# Lab Notebook: A Minibinder Against a DUF2442 Domain Protein

The target is a DUF2442 domain-containing protein from Hyphomicrobiales; the binder is an 86-residue minibinder. Every structure and every outcome below is computed, and none is measured in a laboratory.

Target sequence: MTVLQIEIEDTRPVAAHCDSQHLHVTLADGRSLSAPLWWYPRLAKANEAARASIEFQPMGLHWPDIDEDISIASILRGQKAPGAIEPGQAA

Starting binder sequence: SLVEEQLKKLFRKYPAITEESFKAVVRYILENAVYKPTGFGPVEVKGVRVWYELYPDGDTFDVFLRVDGQEVALRMTREVMREVIQ

Modelled complex:
Amino acid sequence: MTVLQIEIEDTRPVAAHCDSQHLHVTLADGRSLSAPLWWYPRLAKANEAARASIEFQPMGLHWPDIDEDISIASILRGQKAPGAIEPGQAA
Amino acid sequence: SLVEEQLKKLFRKYPAITEESFKAVVRYILENAVYKPTGFGPVEVKGVRVWYELYPDGDTFDVFLRVDGQEVALRMTREVMREVIQ
């Protein structure tokens, strides 16, 4: 059955920060998410100032200094950025 | 159709989103969509501010619309989108 879904889940991000190993995101509905930084090579390689410079969008996060975009949906489905390599699994 | 029923609901509940503007948004997305895990936006189409993303399946879109103080998040497939603009 083909369906247009209306008013899908409100996953707007309202806060985010990185520690040494994870990206942490707070959503408008109160949920907290975290994703391993190794999922996002550009973010993992960026300096602290660049990682802290975040623009919040209705469906995700944008880091203007490194031109990185991460959608909330991608975090929820476990999607890694191109080029992500799990630590300890490099050839 | 089931798509027509959902469209009537959409336009009734969000009157700032007109049939004409919604079709223009959908046509824009179909014409410009490529897979990017982070999505796209904002872009403006017929006065509607649009953010969208295509899922890794190459077929499913999430779309966020903002116009005249109204906001809605939608999910639809390419098949639904083609039916919208047919």

In the starting model, the binder's strand 5 runs beside the target's V3–I8 strand. Binder A73 and R75 pair with it backbone to backbone, while L74 and M76 rest on the target's I6 and L4. Helix 1 of the binder covers the same strand: L7 sits on L4, L10 on I6, and K13 forms a salt bridge with E7. On another side, binder W51 and F64 lie against the target's P58 and M59. Two binder acids meet target arginines, E53 with R77 and E71 with R12. The binder loop at P37 and T38 reaches the target's S71, Q79 and D69. This design is the first baseline.

## Trial 1: Q6L, T38N, D62E

Three mutations are made, in strand 1 (Q6L), a loop (T38N) and strand 4 (D62E). Predicted binding is unchanged, and the baseline stays. L6 still sits on the target's L4, as Q6 did. N38 loses T38's contact with D69, while E62 keeps I8 and adds M59. Binder R75 and T77 also gain hydrogen bonds to the target's Q5 and V3. The small losses and gains may offset each other.

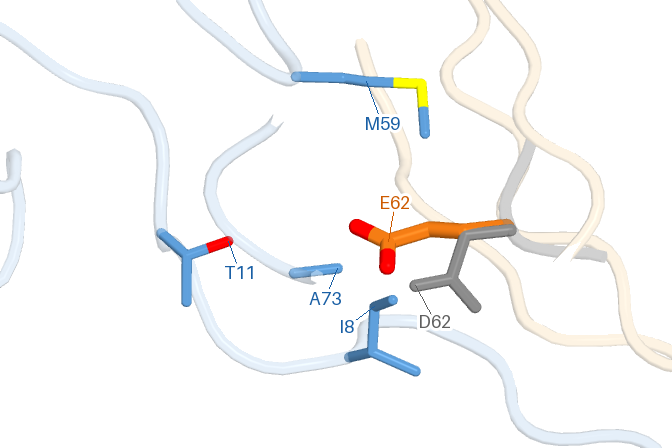
Close-up of D62E near the target's I8, T11, M59 and A73, with the old side chain gray, the new one orange and the target's residues blue. Only one of the repeated predictions is pictured each time, with dashes for its possible hydrogen bonds; a bond that most other predictions lack is treated as absent in the text.

## Trial 2: Y14F, T38S, W51Y

Y14F and T38S are in loops, and W51Y is in strand 3. Together they reduce predicted binding, so the baseline is kept. Y14 hydrogen-bonds to the target's E7; F14 still touches E7 but has no hydroxyl with which to make that bond. S38 stays on D69, much as T38 does. Y51 keeps P58 but exchanges M59 for Q57. The lost hydrogen bond is a plausible cost, though the trial cannot separate it from the other two changes.

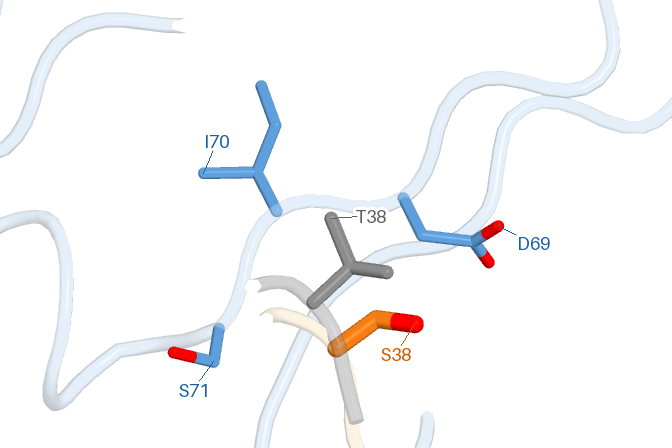
Close-up of T38S beside the target's D69, I70 and S71.

## Trial 3: F64M, R75Q

The mutations fall on two neighboring strands of the binder, F64M on strand 4 and R75Q on strand 5. The modelled interface deteriorates, and neither is carried forward. F64 lies on the target's P58 and M59, whereas M64 touches R12 and P58. Q75 retains the backbone pairing with Q5 and the contact with I8, but its side chain no longer rests on Q5. Losing an aromatic ring beside P58 and M59 may matter; the trial does not isolate it.

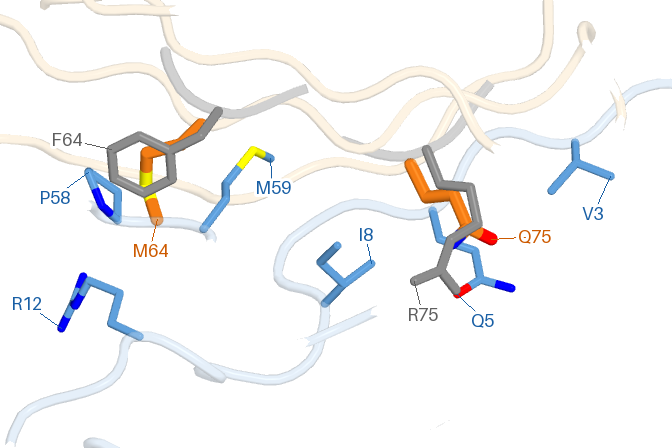
Close-up of R75Q and F64M, with the target's V3, Q5, I8, R12, P58 and M59.

## Trial 4: D62E

This single mutation in strand 4 lengthens an acidic side chain. Predicted binding is unchanged, so the baseline stays as it is. D62 sits against the target's I8; E62 does too, and also reaches M59. Binder R75 gains a hydrogen bond to Q5. Keeping the negative charge probably makes this a mild substitution, and the extra contact brings no predicted gain.

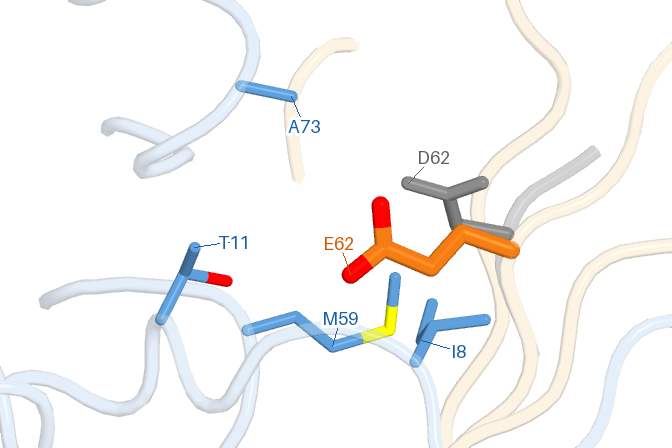
Close-up of D62E, with the target's I8, T11, M59 and A73.

## Trial 5: K9N, Y14R, E53K

Here helix 1 receives K9N, the loop after it Y14R, and strand 3 E53K. Predicted binding is strongly reduced, and all three are dropped. In the baseline, K9 rests on the target's I6, Y14 hydrogen-bonds to E7, and E53 bonds to S71 and bridges to R77. The new model gives no dependable placement, so the replacement contacts cannot be read. E53K would set a positive charge facing the positive R77, a likely source of repulsion, but the share of each mutation is unknown.

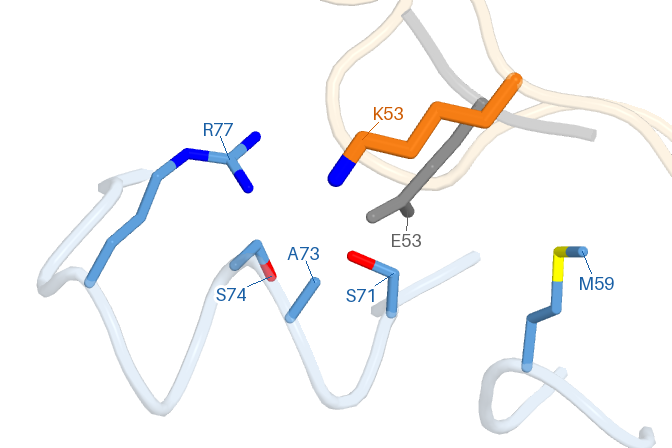
Close-up of E53K near the target's M59, S71, A73, S74 and R77.

## Trial 6: Y52L, F64H

Y52L changes strand 3 and F64H changes strand 4. The result is reduced predicted binding, and the baseline is unaltered. Residue 52 only grazes the target's M59 with either side chain. H64 moves from P58 and M59 to R12 and P58, and binder L10 loses its contact with I6. Histidine is more polar than phenylalanine, which may suit this partly greasy patch less well, although Y52L is not excluded as a contributor.

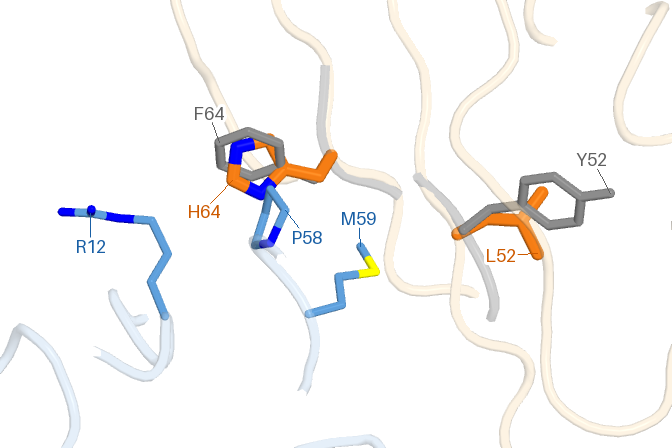
Close-up of F64H and Y52L, with the target's R12, P58 and M59.

## Trial 7: T38S, E53Q

The pair combines T38S in the loop with E53Q in strand 3. Predicted binding is reduced; the baseline remains. S38 hydrogen-bonds to the target's D69 and touches Q57 and G60, so that position gains contacts. Q53, however, sits on M59 and gives up both the hydrogen bond to S71 and the salt bridge to R77. Glutamine has no charge to offer R77, which is a reasonable but unisolated explanation.

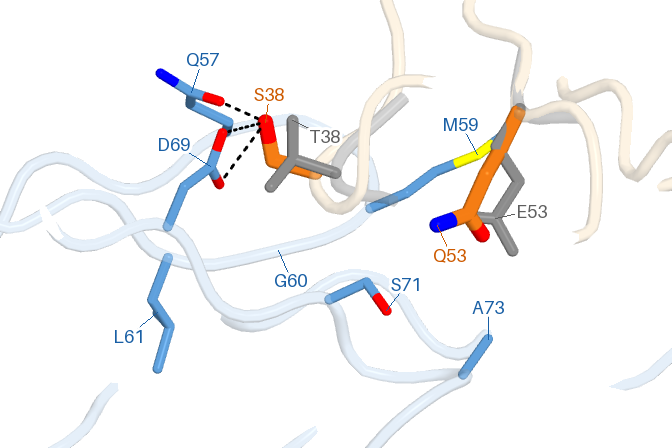
Close-up of T38S and E53Q, with the old binder laid onto the new pose and the target's Q57, M59, G60, L61, D69, S71 and A73 shown.

## Trial 8: D62F

One mutation in strand 4 replaces a small acid with a large aromatic ring. The modelled interface deteriorates, and D62 stays in the baseline. D62 touches the target's I8, while F62 turns to M59. Nearby, binder F64 loses M59, V72 loses E7, and L10 loses I6. The bulky ring may crowd its neighbors, since the smaller change to glutamate at this position is tolerated.

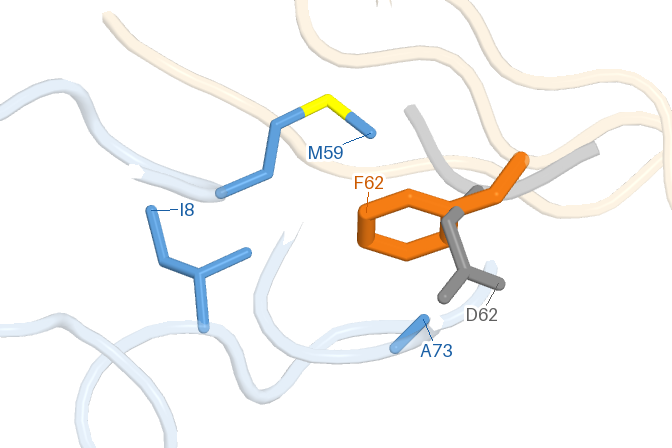
Close-up of D62F beside the target's I8, M59 and A73.

## Trial 9: P56S

This is a single loop mutation, from proline to a smaller, polar serine. It reduces predicted binding, and P56 is retained. P56 rests on the target's R77; S56 has no lasting contact there. Binder F64 also loses M59, and V80 loses L4. Serine probably offers too little nonpolar surface to cover the arginine side chain.

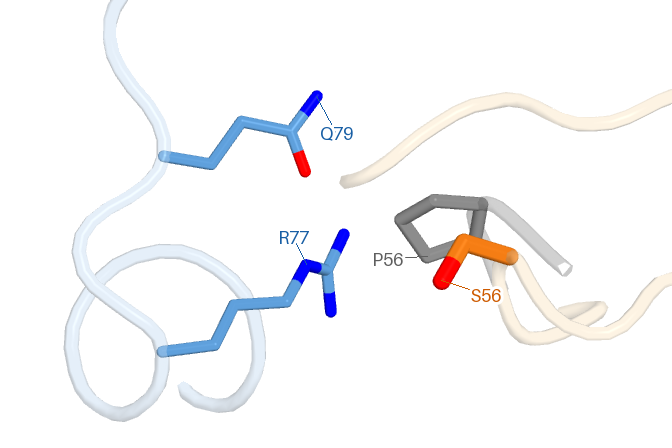
Close-up of P56S, with the target's R77 and Q79.

## Trial 10: Y35T, P56E, L74F

Two loop mutations, Y35T and P56E, accompany L74F in strand 5. Predicted binding falls sharply, leaving the baseline in place. Y35 only brushes the target's Q79, P56 sits on R77, and L74 covers I6. No trustworthy pose emerges for the variant, so its contacts remain unknown. Phenylalanine is bulkier than leucine and may fit poorly against the target strand, but the three effects cannot be separated.

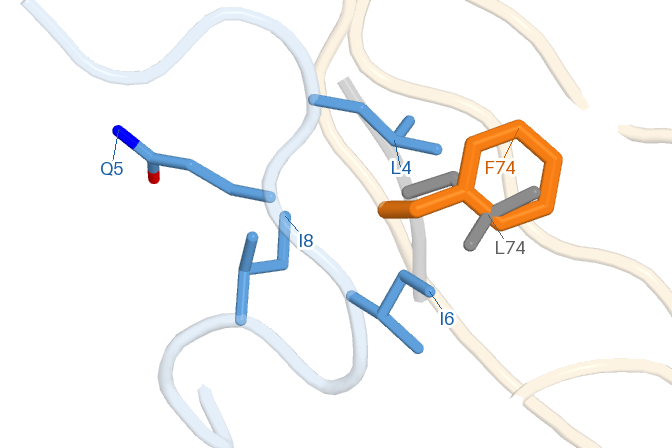
Close-up of L74F near the target's L4, Q5, I6 and I8.

## Trial 11: S1G, E5I

Both mutations are near the binder's start, S1G in a loop and E5I in strand 1. Predicted binding is improved, and the pair enters the baseline. Neither position has a lasting target contact before or after. Elsewhere, binder T38 gains S74 and F40 gains Q57 and G60, while K9 loses I6. The contacts do not show how the mutations bring this about.

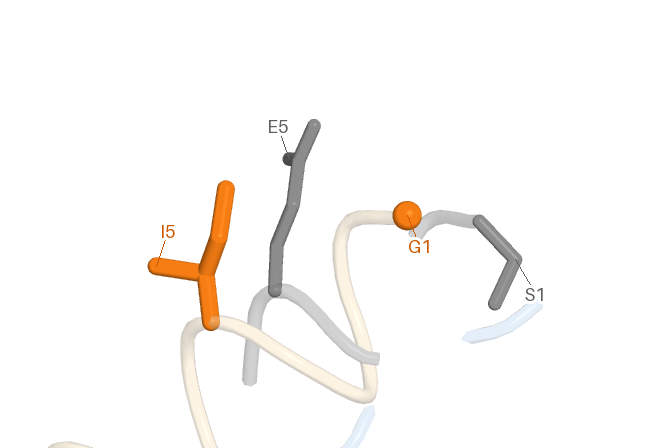
Close-up of S1G and E5I, where no target residue is close enough to be drawn.

## Trial 12: T38Q, V80W

T38Q lengthens a loop side chain, and V80W enlarges one in helix 3. Predicted binding is reduced, so neither joins the baseline. T38 now hydrogen-bonds to the backbone of the target's D69, pairs with S71 through its backbone, and touches S74, Q79 and A81. Q38 keeps only contacts with D69 and I70. W80 holds T2 and V3 but loses L4; its bulk may be a poor fit. Binder L7 and F40 lose contacts as well, and the two mutations remain entangled.

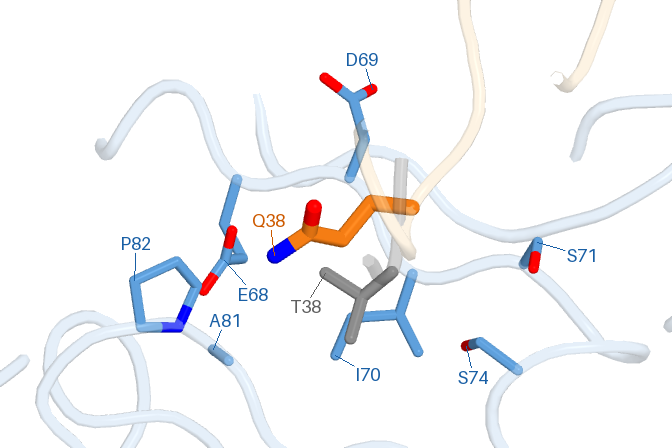
Close-up of T38Q, with the target's E68, D69, I70, S71, S74, A81 and P82.

## Trial 13: F40Y, E53T

F40Y adds a hydroxyl to a loop ring, and E53T replaces an acid in strand 3. The modelled interface deteriorates severely, and the baseline keeps F40 and E53. F40 lies among the target's Q57, M59, G60, L61, D69, I70 and S71; Y40 has no lasting contact. T53 only skims M59 and S71, without the salt bridge to R77. An uncharged threonine cannot replace that bridge, which may add to the loss at position 40.

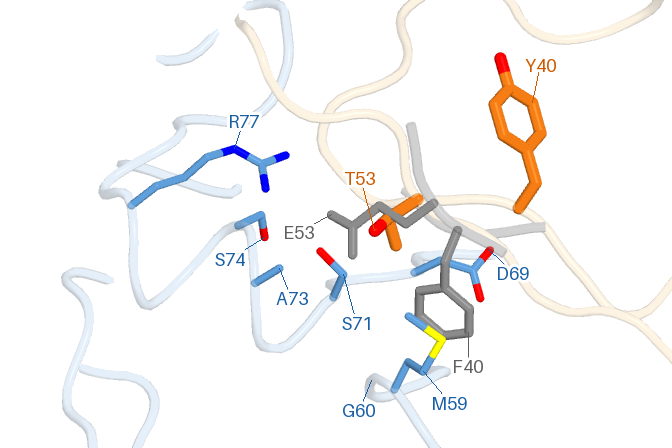
Close-up of F40Y and E53T, with the target's M59, G60, D69, S71, A73, S74 and R77.

## Trial 14: Q6P, T38N, F40W

Q6P is in strand 1, while T38N and F40W share a loop. Predicted binding is improved, and all three mutations become part of the baseline. The pose shifts. P6 exchanges Q6's contact with the target's L4 for one with M1. N38 hydrogen-bonds to Q57, D69 and the backbone of L61, a polar setting that should suit its amide. W40 shows no lasting contact in this comparison. Binder G1 gains backbone bonds to E7 and I8, though K13 loses its salt bridge to E7. No single mutation can be credited.

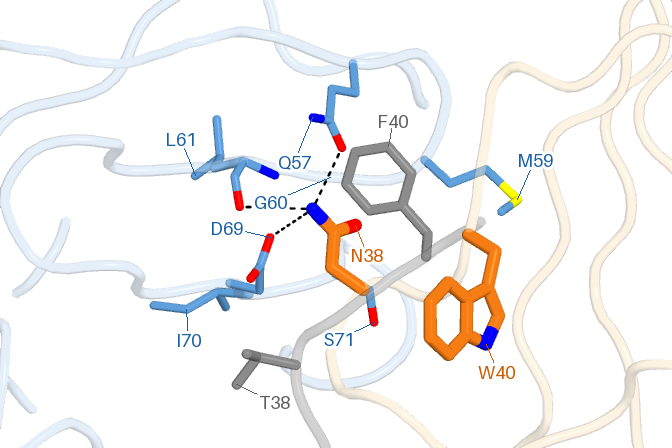
Close-up of T38N and F40W, with the old binder laid onto the new pose and the target's Q57, M59, G60, L61, D69, I70 and S71 shown.

## Trial 15: P42R

A single mutation in strand 2 exchanges proline for a long, charged arginine. Predicted binding is improved, and R42 is carried forward. P42 has no lasting target contact, and R42 only grazes Q57. Around it, binder N38 pairs with S71 by backbone and gains S74, but gives up Q57, G60 and L61. P37 gains P82. These modest exchanges do not clearly explain the improvement.

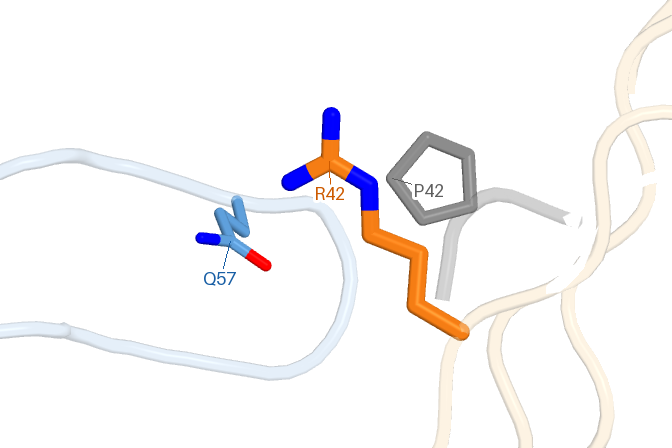
Close-up of P42R beside the target's Q57.

## Trial 16: W40E, Y55R

Both mutations replace an aromatic loop residue with a charged one. Predicted binding is strongly reduced, and the baseline stays. In its model, W40 hydrogen-bonds to the target's Q57 and lies against Q57, M59, G60, L61, D69 and S71, while Y55 covers A73 and R77. The variant yields no reliable pose. Like charges may repel, E40 facing D69 and R55 facing R77, but the trial does not separate the two.

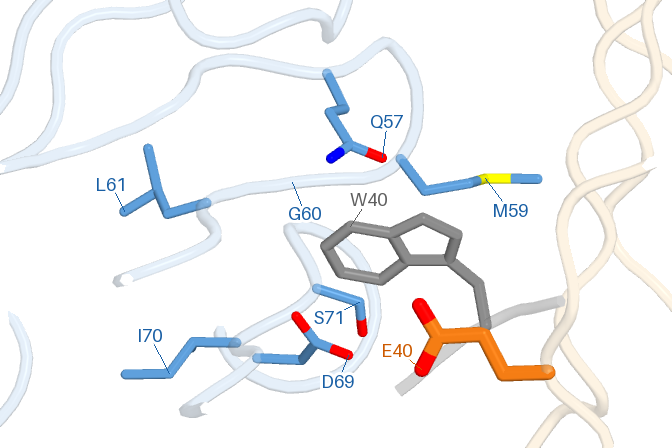
Close-up of W40E, with the variant laid onto the earlier design's pose and the target's Q57, M59, G60, L61, D69, I70 and S71 shown.

## Trial 17: N38L, E53G

N38L puts a nonpolar side chain in the loop, and E53G removes one from strand 3. Predicted binding is unchanged, and the baseline is not replaced. N38 hydrogen-bonds to the target's S74 and Q79; L38 instead touches Y40, Q79 and A81, keeping the backbone pairing with S71. G53 loses the bonds to S71 and R77. Leucine's nonpolar contacts may offset that loss, but this is uncertain.

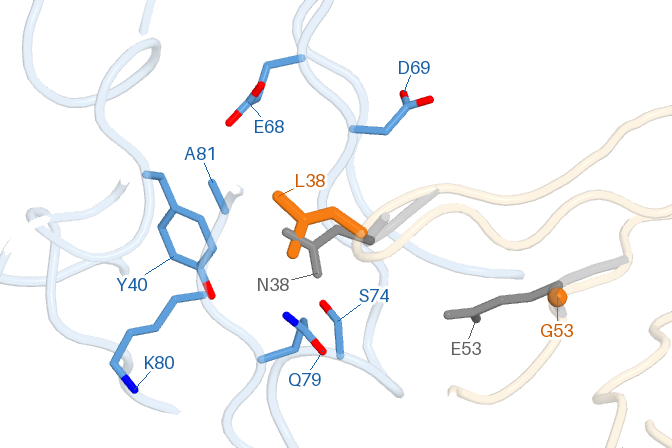
Close-up of N38L and E53G, with the target's Y40, E68, D69, S74, Q79, K80 and A81.

## The Best Design

The best design is the baseline from trial 15, carrying S1G, E5I, Q6P, T38N, F40W and P42R. Its predicted binding is far better than the starting design's.

Final binder sequence: GLVEIPLKKLFRKYPAITEESFKAVVRYILENAVYKPNGWGRVEVKGVRVWYELYPDGDTFDVFLRVDGQEVALRMTREVMREVIQ

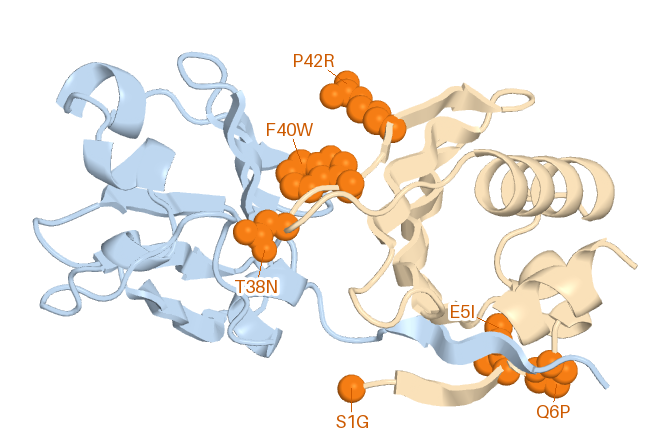
The whole final complex, with the target pale blue, the binder pale orange and the side chains that differ from the start shown as orange spheres.

## What This Target Wants From a Binder

The predictions favor a binder strand paired with the target's V3–I8 edge, with nonpolar side chains such as L74 and M76 over L4 and I6. Beside P58 and M59, they favor keeping aromatic W51 and F64, although every replacement there was tested in company.

Position 40 appears to want a large, mostly nonpolar aromatic: phenylalanine and tryptophan appear in successful baselines, while tyrosine and glutamate appear in failed combinations. At position 38, asparagine is favored in one combination and neutral in another, and leucine is tolerated alongside E53G.

Near R77, P56 is worth keeping, since serine alone lowers predicted binding. An acid at position 53 can bridge to R77, and lysine there looks risky; yet glycine is tolerated alongside N38L, so the bridge may not be essential. At position 62, either acid serves, but phenylalanine should be avoided. R42 helps on its own, for reasons the contacts leave open.